A binder to this site on the YbhB/YbcL family Raf kinase inhibitor-like protein from Methanomicrobiales faced a problem of mixed chemistry. Hydrophobic side chains lay among charged ones, so covering the former risked stripping water from the latter without supplying a partner. All structures and binding effects described here were model predictions, not experimental findings.

Target sequence: MPKLTVKLDFEDFPEVYTCKGANRSPPIRVEGILPNIKSLAILATTSPEEGPAKVAWLLWNLPPVSLIPEGFPAGEEVESPLHAVQGTNDFGNIGYRGPCPKPGEGEAYLFRVYALDLDLALPPGATWEEMIRAMQGSLNQSGEVIAFATG

The starting design was a 92-residue minibinder: MKTLDELVREALRLIRKMSRKKKKDDRDFEELYRIFKKIRKGLRKTDRREYLRYLAKLKMAKFRLALFYDENGEELAEELVDFLIDVIEEPQ

Modelled complex:
Amino acid sequence: MPKLTVKLDFEDFPEVYTCKGANRSPPIRVEGILPNIKSLAILATTSPEEGPAKVAWLLWNLPPVSLIPEGFPAGEEVESPLHAVQGTNDFGNIGYRGPCPKPGEGEAYLFRVYALDLDLALPPGATWEEMIRAMQGSLNQSGEVIAFATG
Amino acid sequence: MKTLDELVREALRLIRKMSRKKKKDDRDFEELYRIFKKIRKGLRKTDRREYLRYLAKLKMAKFRLALFYDENGEELAEELVDFLIDVIEEPQ
């Protein structure tokens, strides 16, 4: 299965994209999208120094673009900056939750992008488990990128 | 000598194999534990940022593995990934 190349413009989170700043979703660059792809989905996790990763952001039915713009607002369905349907993260919210490390600690934040050959018929507010189940059979490509935040 | 990336790929392949089996195979668990200890040894030699990078990749593995299982396969993959994390995080 061919991979996507997923890139960020940073390795260390600018404050604007974290809980200490505007909590704005960052731009995400995607290369290698095949012609048959109908939509993109994102699963983002935040990983503290100890303990399990938590899903911090999930969305689907993005158009298959090479630049996913910054600044997706909270909410179930959004039309700006691009159309997307958003799910419920592990913090109980629908929308992007940036890294939020404790003072003096580091946190790894991972964006995984999935390329699908169809749009998902998944209601907004779904959990990551539901999104993963809905993607089965339609996934053609994936890729990931990691950046870091310090408290 | 295997690199850390090679060991992680080997562990994930074995987890996938184990999750597909109808019966437990103790030899698979023994092999997985040996691989996990090697990963831990390798990770303890890396700097803090590389440690966190690899740990995040490993913690993401349950989501990658869940794409290939029925509804119940996710539980086993999660248990095996959690076991890996526990081995890595054991105090010395």

The binder rested mainly on its third helix. At one end, its R48 and R49 formed salt bridges with target E49 and D12. Farther along, its M60, F63 and L67 lay against a surface that included target L43, L110, W128 and I132. Each mutant was made from, and compared with, the best design so far.

## Mutant 1

In our computational screen, T46A, R64E and L67Y were predicted to strengthen binding greatly. Binder R64 had paired with target E144 but sat beside the like-charged R112. Glutamate replaced that repulsion with a salt bridge to R112 and hydrogen-bonded to Y114, a plausible source of the gain. Binder Y67 kept leucine's contacts with target M135 and L139, trading Y114 and I132 for Q136, while loop position 46 made no steady contact. No swap was isolated, and all three were carried forward.

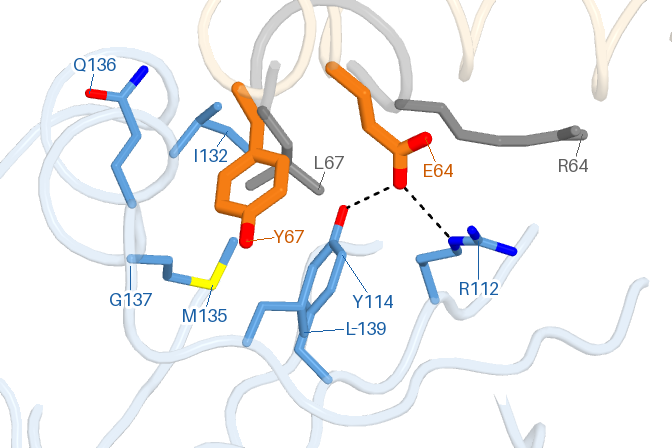
L67Y and R64E near target R112, Y114, M135 and L139, with old side chains gray, new ones orange and target residues blue. Here and below, any dashes link polar atoms that lie close in one sampled model; only those that persist from model to model count as bonds in the text.

## Mutant 2

The verdict on R49F, A56P and M60R was sharply reduced predicted binding, with no reliable pose. Binder R49 had paired with target D12, which phenylalanine could not do. Proline probably disrupted the third helix, and arginine at 60 would have put a charge beside target L43, L110 and R112. Any of these could have been responsible.

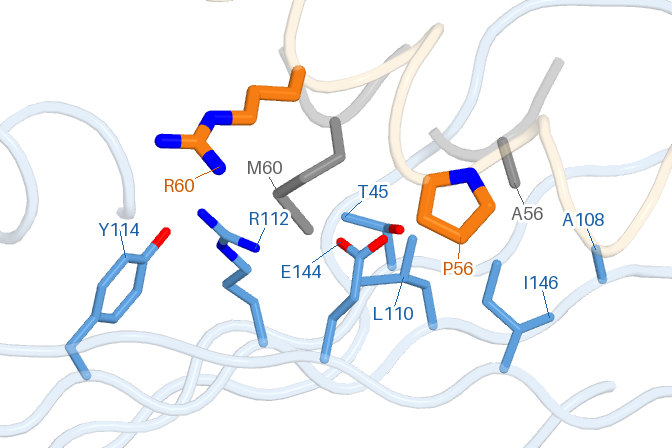
M60R and A56P, laid onto the earlier pose, near target L110, R112 and I146.

## Mutant 3

For L55M, E64N and E74W, the computed call was flat binding. Binder N64 kept a hydrogen bond to target R112 but lost the salt bridge and Y114. In the fourth helix, W74 exchanged a salt bridge with target R133 for packing against W128, E129 and I132, and position 55 stayed marginal. Gains and losses may have cancelled, and none of the swaps was kept.

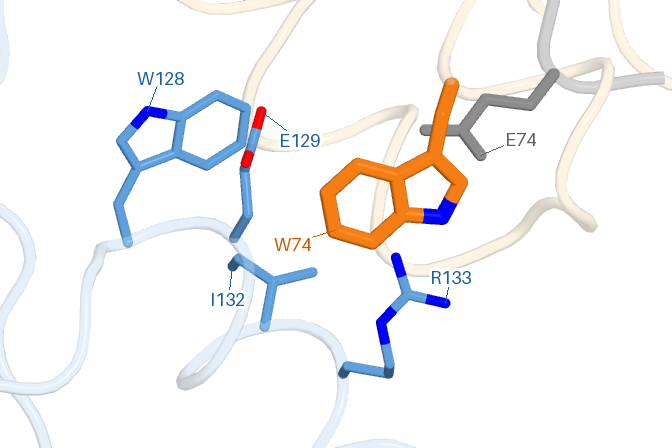
E74W near target W128, E129, I132 and R133.

## Mutant 4

Here Y67I and F83Y kept predicted binding about steady. Isoleucine at 67 retained target L139 and reached I132 instead of M135 and Q136, while binder position 83 remained off the interface. Position 67 apparently accepted either an aromatic or an aliphatic group. The best design so far stood.

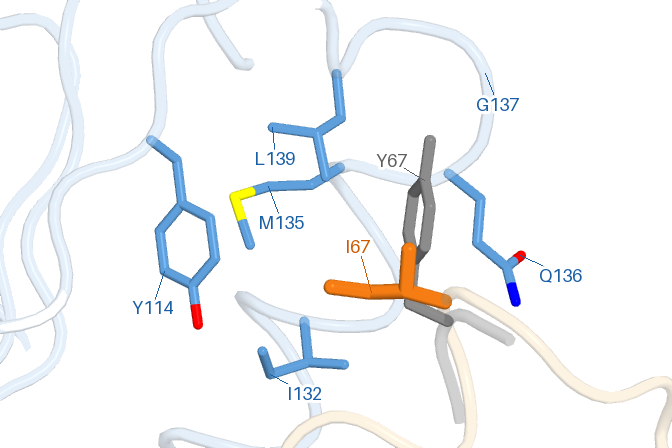
Y67I near target I132, M135, Q136 and L139.

## Mutant 5

In this binder, A56L, K59H and E64R greatly reduced predicted binding, and no dependable complex emerged. Arginine at 64 gave up the pairing with target R112, and histidine replaced a lysine that had hydrogen-bonded to the backbone of target G51. Binder A56 had grazed target S47, A108, L110 and I146, so leucine may have lacked room.

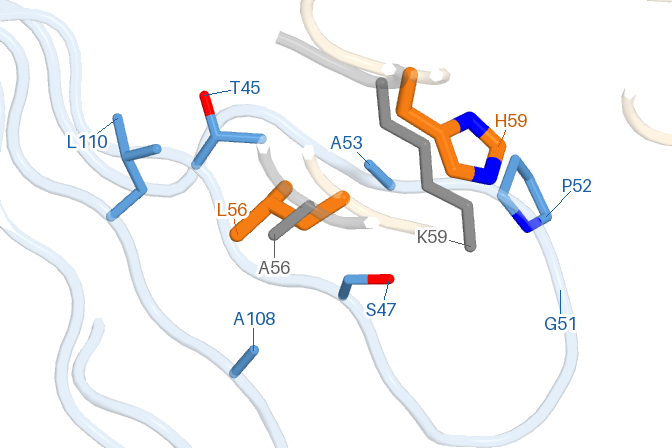
A56L and K59H near target S47, G51, A53 and L110.

## Mutant 6

The swaps R53V, K59F and E64Q were predicted to weaken binding. Binder V53 touched target I146 instead of F148, and F59 lay against target T45 and A53 without lysine's backbone hydrogen bond. Glutamine at 64, similar to glutamate in size but uncharged, only brushed R112. The new hydrophobic contacts apparently did not repay these losses.

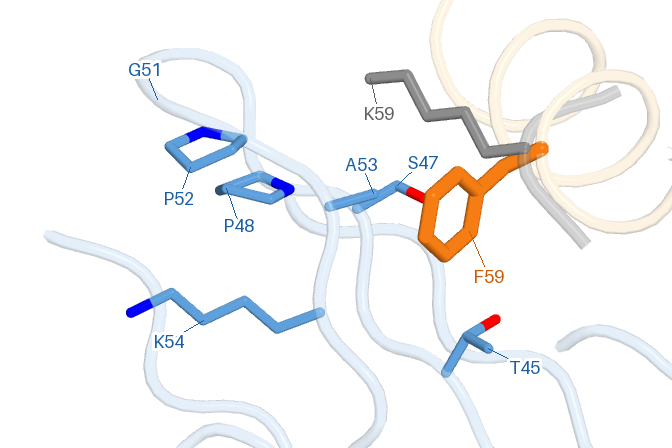
K59F near target T45, G51 and A53.

## Mutant 7

The modelled verdict on L52N and E64G was much weaker binding. Binder L52 had rested against target E49, whereas the polar asparagine only skimmed E49, A108 and F148. Glycine at 64 removed the bonds to target R112 and Y114 and, being a poor helix former, may also have loosened the binding helix.

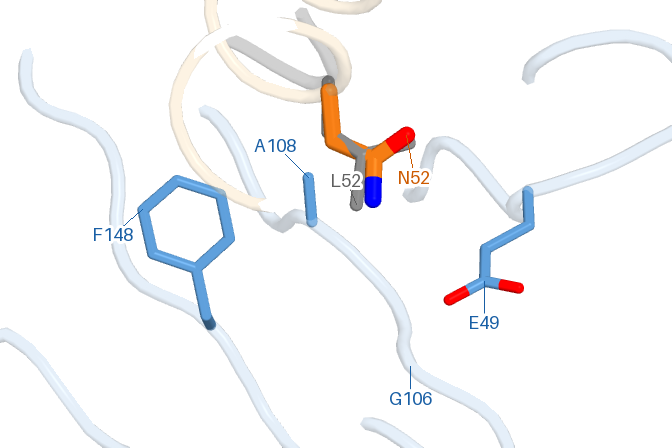
L52N near target E49, A108 and F148.

## Mutant 8

With L52Y and F63V, the prediction was that binding fell steeply. Tyrosine at 52 still lay against target E49. Binder F63, however, had spanned target T45, A53, K54, V55 and W128, and valine reached only W128. The neighbouring A66 also lost its backbone hydrogen bond to target Q136. Valine was probably too small, although tyrosine's share was unknown.

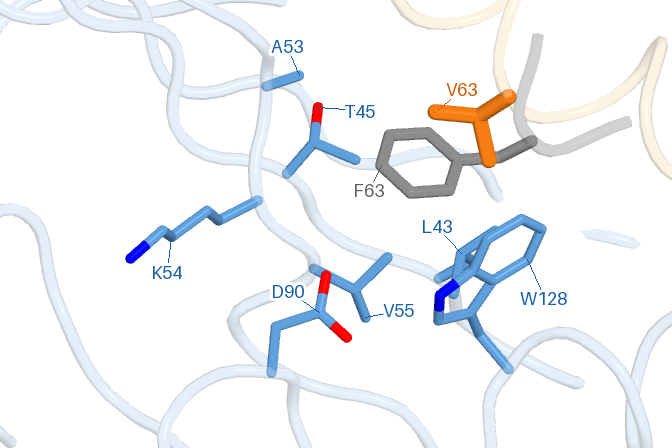
F63V near target T45, V55 and W128.

## Mutant 9

Here R53W, M60Y and A66D lowered predicted binding greatly. Binder W53 covered target I146 and F148, and Y60 hydrogen-bonded to R112 and Y114. Yet binder E64 lost its hold on Y114, perhaps displaced by the tyrosine, and D66 lost alanine's contacts with target R133 and Q136. New bonds at one position had come with losses at others.

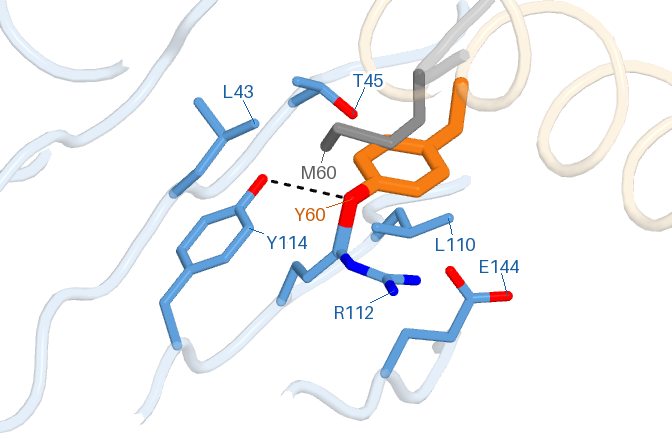
M60Y near target L43, L110, R112 and Y114.

## Mutant 10

In this binder, M60L, F63R and E64R reduced predicted binding, and the pose shifted. Binder L60 kept target L43 and L110 but exchanged T45 and R112 for W128. Binder R63 found salt bridges with target D90 and E129, while R64 again faced the positive R112. That repulsion and the loss of the hydrophobic ring at 63 plausibly outweighed the new pairs.

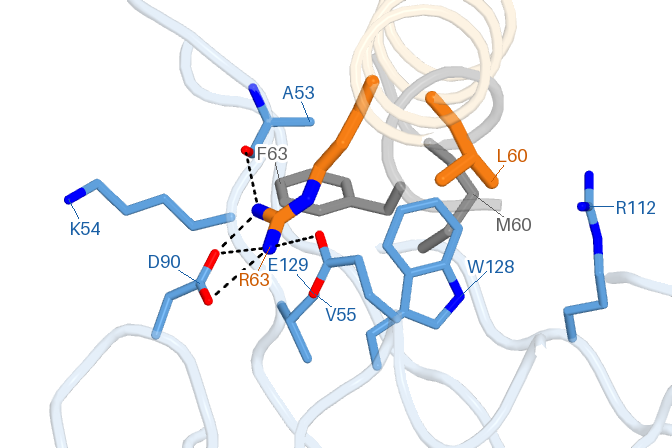
F63R and M60L, with the old binder laid onto the new pose, near target D90, R112, W128 and E129.

## Mutant 11

In the calculations, F63K and A66S weakened binding. Lysine at 63 paired with target D90 and touched W128 but abandoned the rest of phenylalanine's patch. Serine at 66 held neither target R133 nor Q136. As with arginine, a salt bridge from position 63 seemed a poor substitute for hydrophobic packing, though the serine may have contributed.

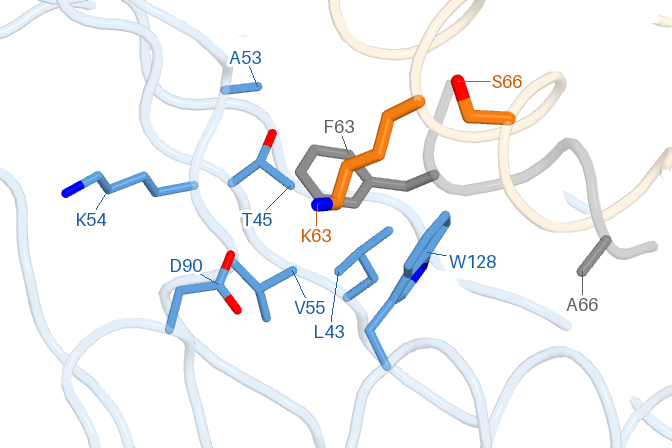
F63K and A66S near target V55, D90 and W128.

## Mutant 12

The verdict on K59E and L76Y was improved predicted binding. Binder E59 still lay against target A53 but lacked lysine's hydrogen bond to the G51 backbone. Position 76, in the fourth helix, made no steady contact before or after. The contacts did not explain the gain. Both swaps entered the best design so far.

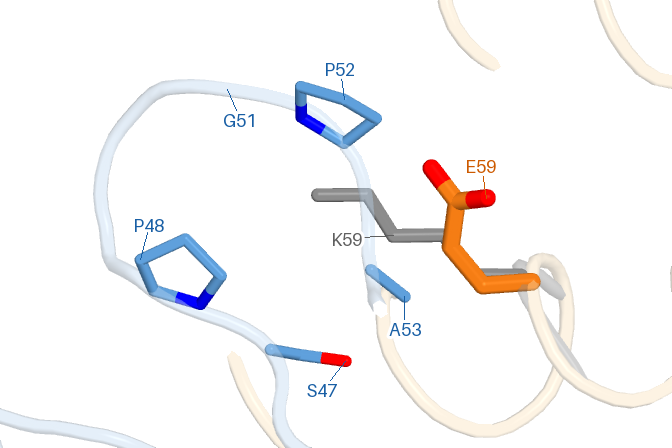
K59E near target G51 and A53.

## Mutant 13

For F63I, Y67I and Q92R, the computed call was that binding went up. Isoleucine at 63 kept target W128 and exchanged T45, A53, K54 and V55 for L43 and I132, a more uniformly hydrophobic setting that it may have filled better than the shorter valine could. Binder I67 joined it on I132 and retained L139, while the terminal R92 made no steady contact. Elsewhere, binder R49 gained a salt bridge to target E11. Y67I had made little difference in mutant 4, which pointed toward F63I without isolating it. All three were carried forward.

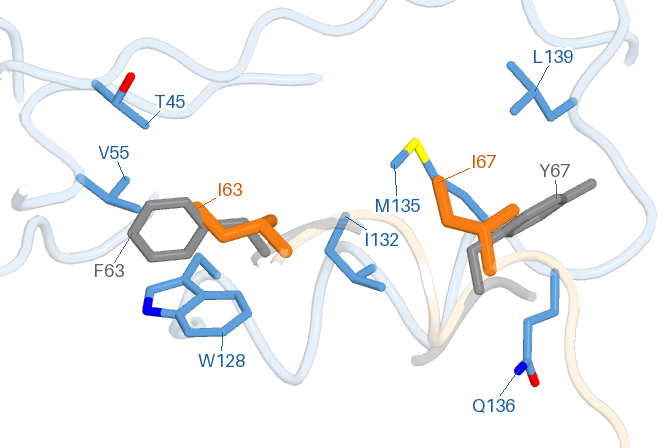
F63I and Y67I near target W128, I132 and L139.

## Mutant 14

Here A56Y, E59W and Y69E sharply lowered predicted binding, leaving no credible pose. Binder A56 had fitted against target L110, and E59 against target A53, so large rings in both places could have held the helix off the surface. Glutamate also replaced the loop tyrosine that had hydrogen-bonded to the backbone at target Q136.

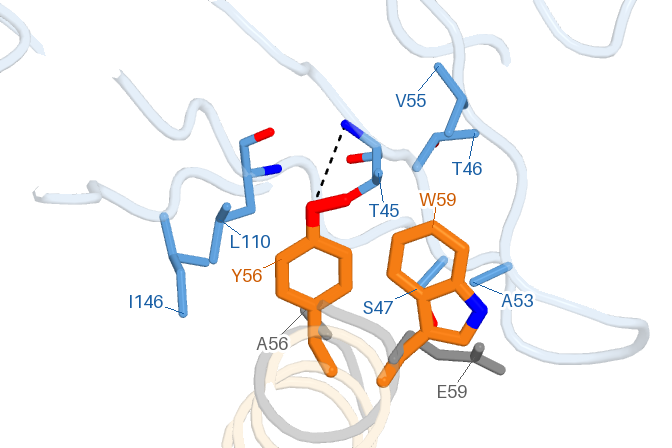
A56Y and E59W near target S47, A53 and L110.

## Mutant 15

In this binder, R16F, R53K and F68Y greatly reduced predicted binding. Phenylalanine in the first helix removed a like-charge approach to target R112 but made no steady contact. Lysine at 53 only grazed target F148, where arginine had packed, and binder R49 lost its bridge to target E11. Position 68 stayed at the fringe of target L139.

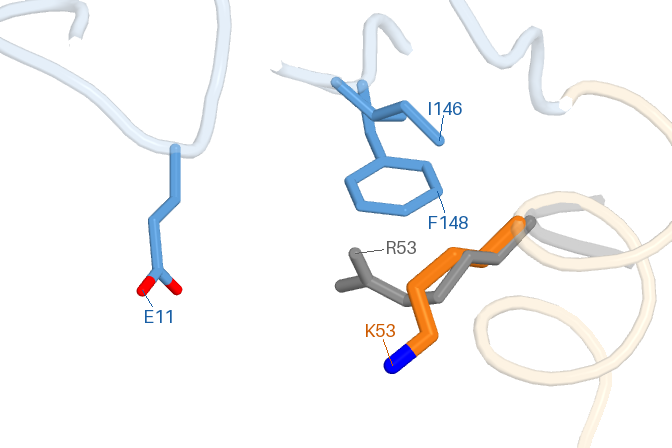
R53K near target E11, I146 and F148.

## Mutant 16

R53K and F68Y, without R16F, were predicted to weaken binding. Binder K53 again made only glancing contact, and Y68 had no steady partner. Binder R49, L52 and A56 lost target E11, F148 and L110, respectively. Arginine's flat guanidinium group may have suited the F148 ring better than lysine's amine. The loss was milder than in mutant 15, implying that R16F carried its own cost, which the contacts did not explain.

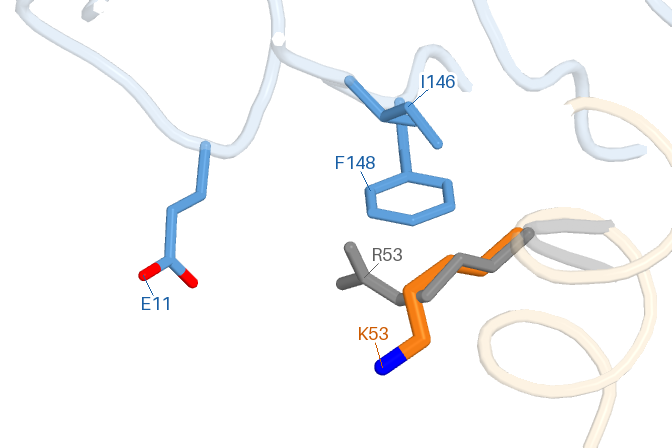
R53K beside target I146 and F148, with E11 also drawn.

## Mutant 17

The modelled verdict on R48D, Y51K and E59Q was reduced binding. Binder R48 had paired with target E49, lain against E105 and hydrogen-bonded to the G104 backbone. Aspartate, short and negative beside these acidic loops, kept none of this. Binder Q59 still touched target A53 and position 51 remained unengaged, making R48D the likeliest cause.

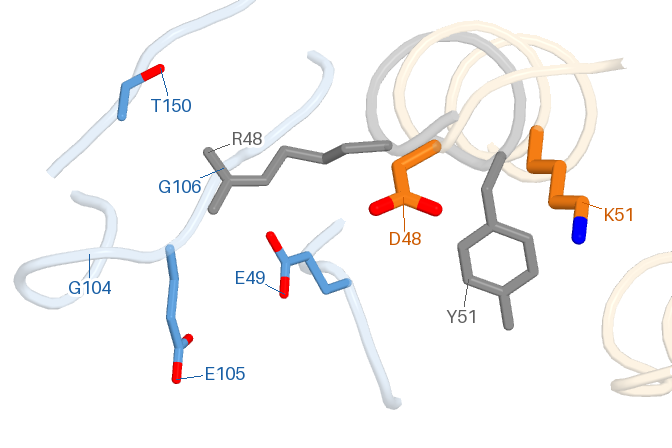
R48D and Y51K near target E49, G104 and E105.

## Mutant 18

For R49Q, A56I and E64M, the predicted call was binding far down, with no trustworthy pose. The swaps removed the binder charges that had paired with target E11, D12 and R112, and put a branched side chain against L110. Every replacement of A56 had left the pose unresolved, suggesting a tight space, although each came with other swaps.

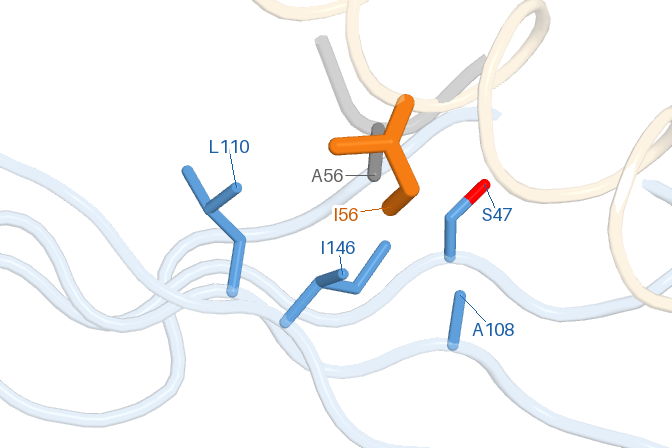
A56I near target S47, A108, L110 and I146.

## What the target wanted

The best design overall was mutant 13, with a confidently modelled interface and far stronger predicted binding than the start. It carried T46A, K59E, F63I, R64E, L67I, L76Y and Q92R.

Final sequence: MKTLDELVREALRLIRKMSRKKKKDDRDFEELYRIFKKIRKGLRKADRREYLRYLAKLEMAKIELAIFYDENGEEYAEELVDFLIDVIEEPR

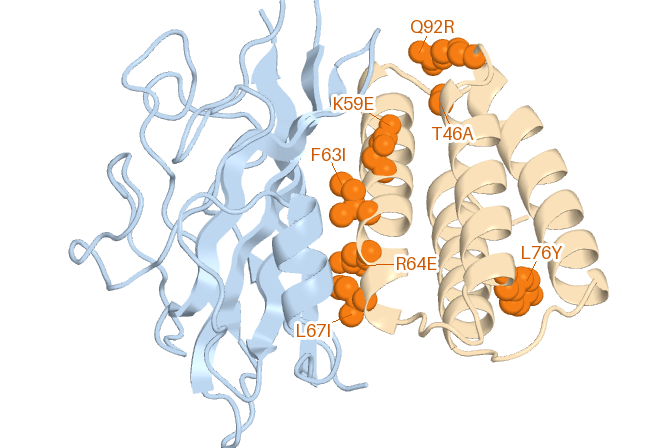
The final complex, with the target pale blue, the binder pale orange and side chains differing from the start as orange spheres.

The predictions favored one helix with a hydrophobic face and well-placed charges. Binder M60, I63 and I67 covered target L43, L110, W128, I132 and L139, with alanine at 56 keeping the approach close. Glutamate at 64 complemented target R112 and Y114. At the other end, arginines at 48 and 49 met target E49, E11 and D12, while binder L52 and R53 lay against F148. Binder A66 and Y69 added backbone hydrogen bonds with target Q136. Glutamate was favored at 59, though for no clear reason.

Since the swaps came in groups, the cautions were inferences. The predictions argued against bulk or proline at 56, a small or charged side chain at 63, positive charge at 64, polar replacements at 66, and loss of the arginines at 16, 48, 49 and 53.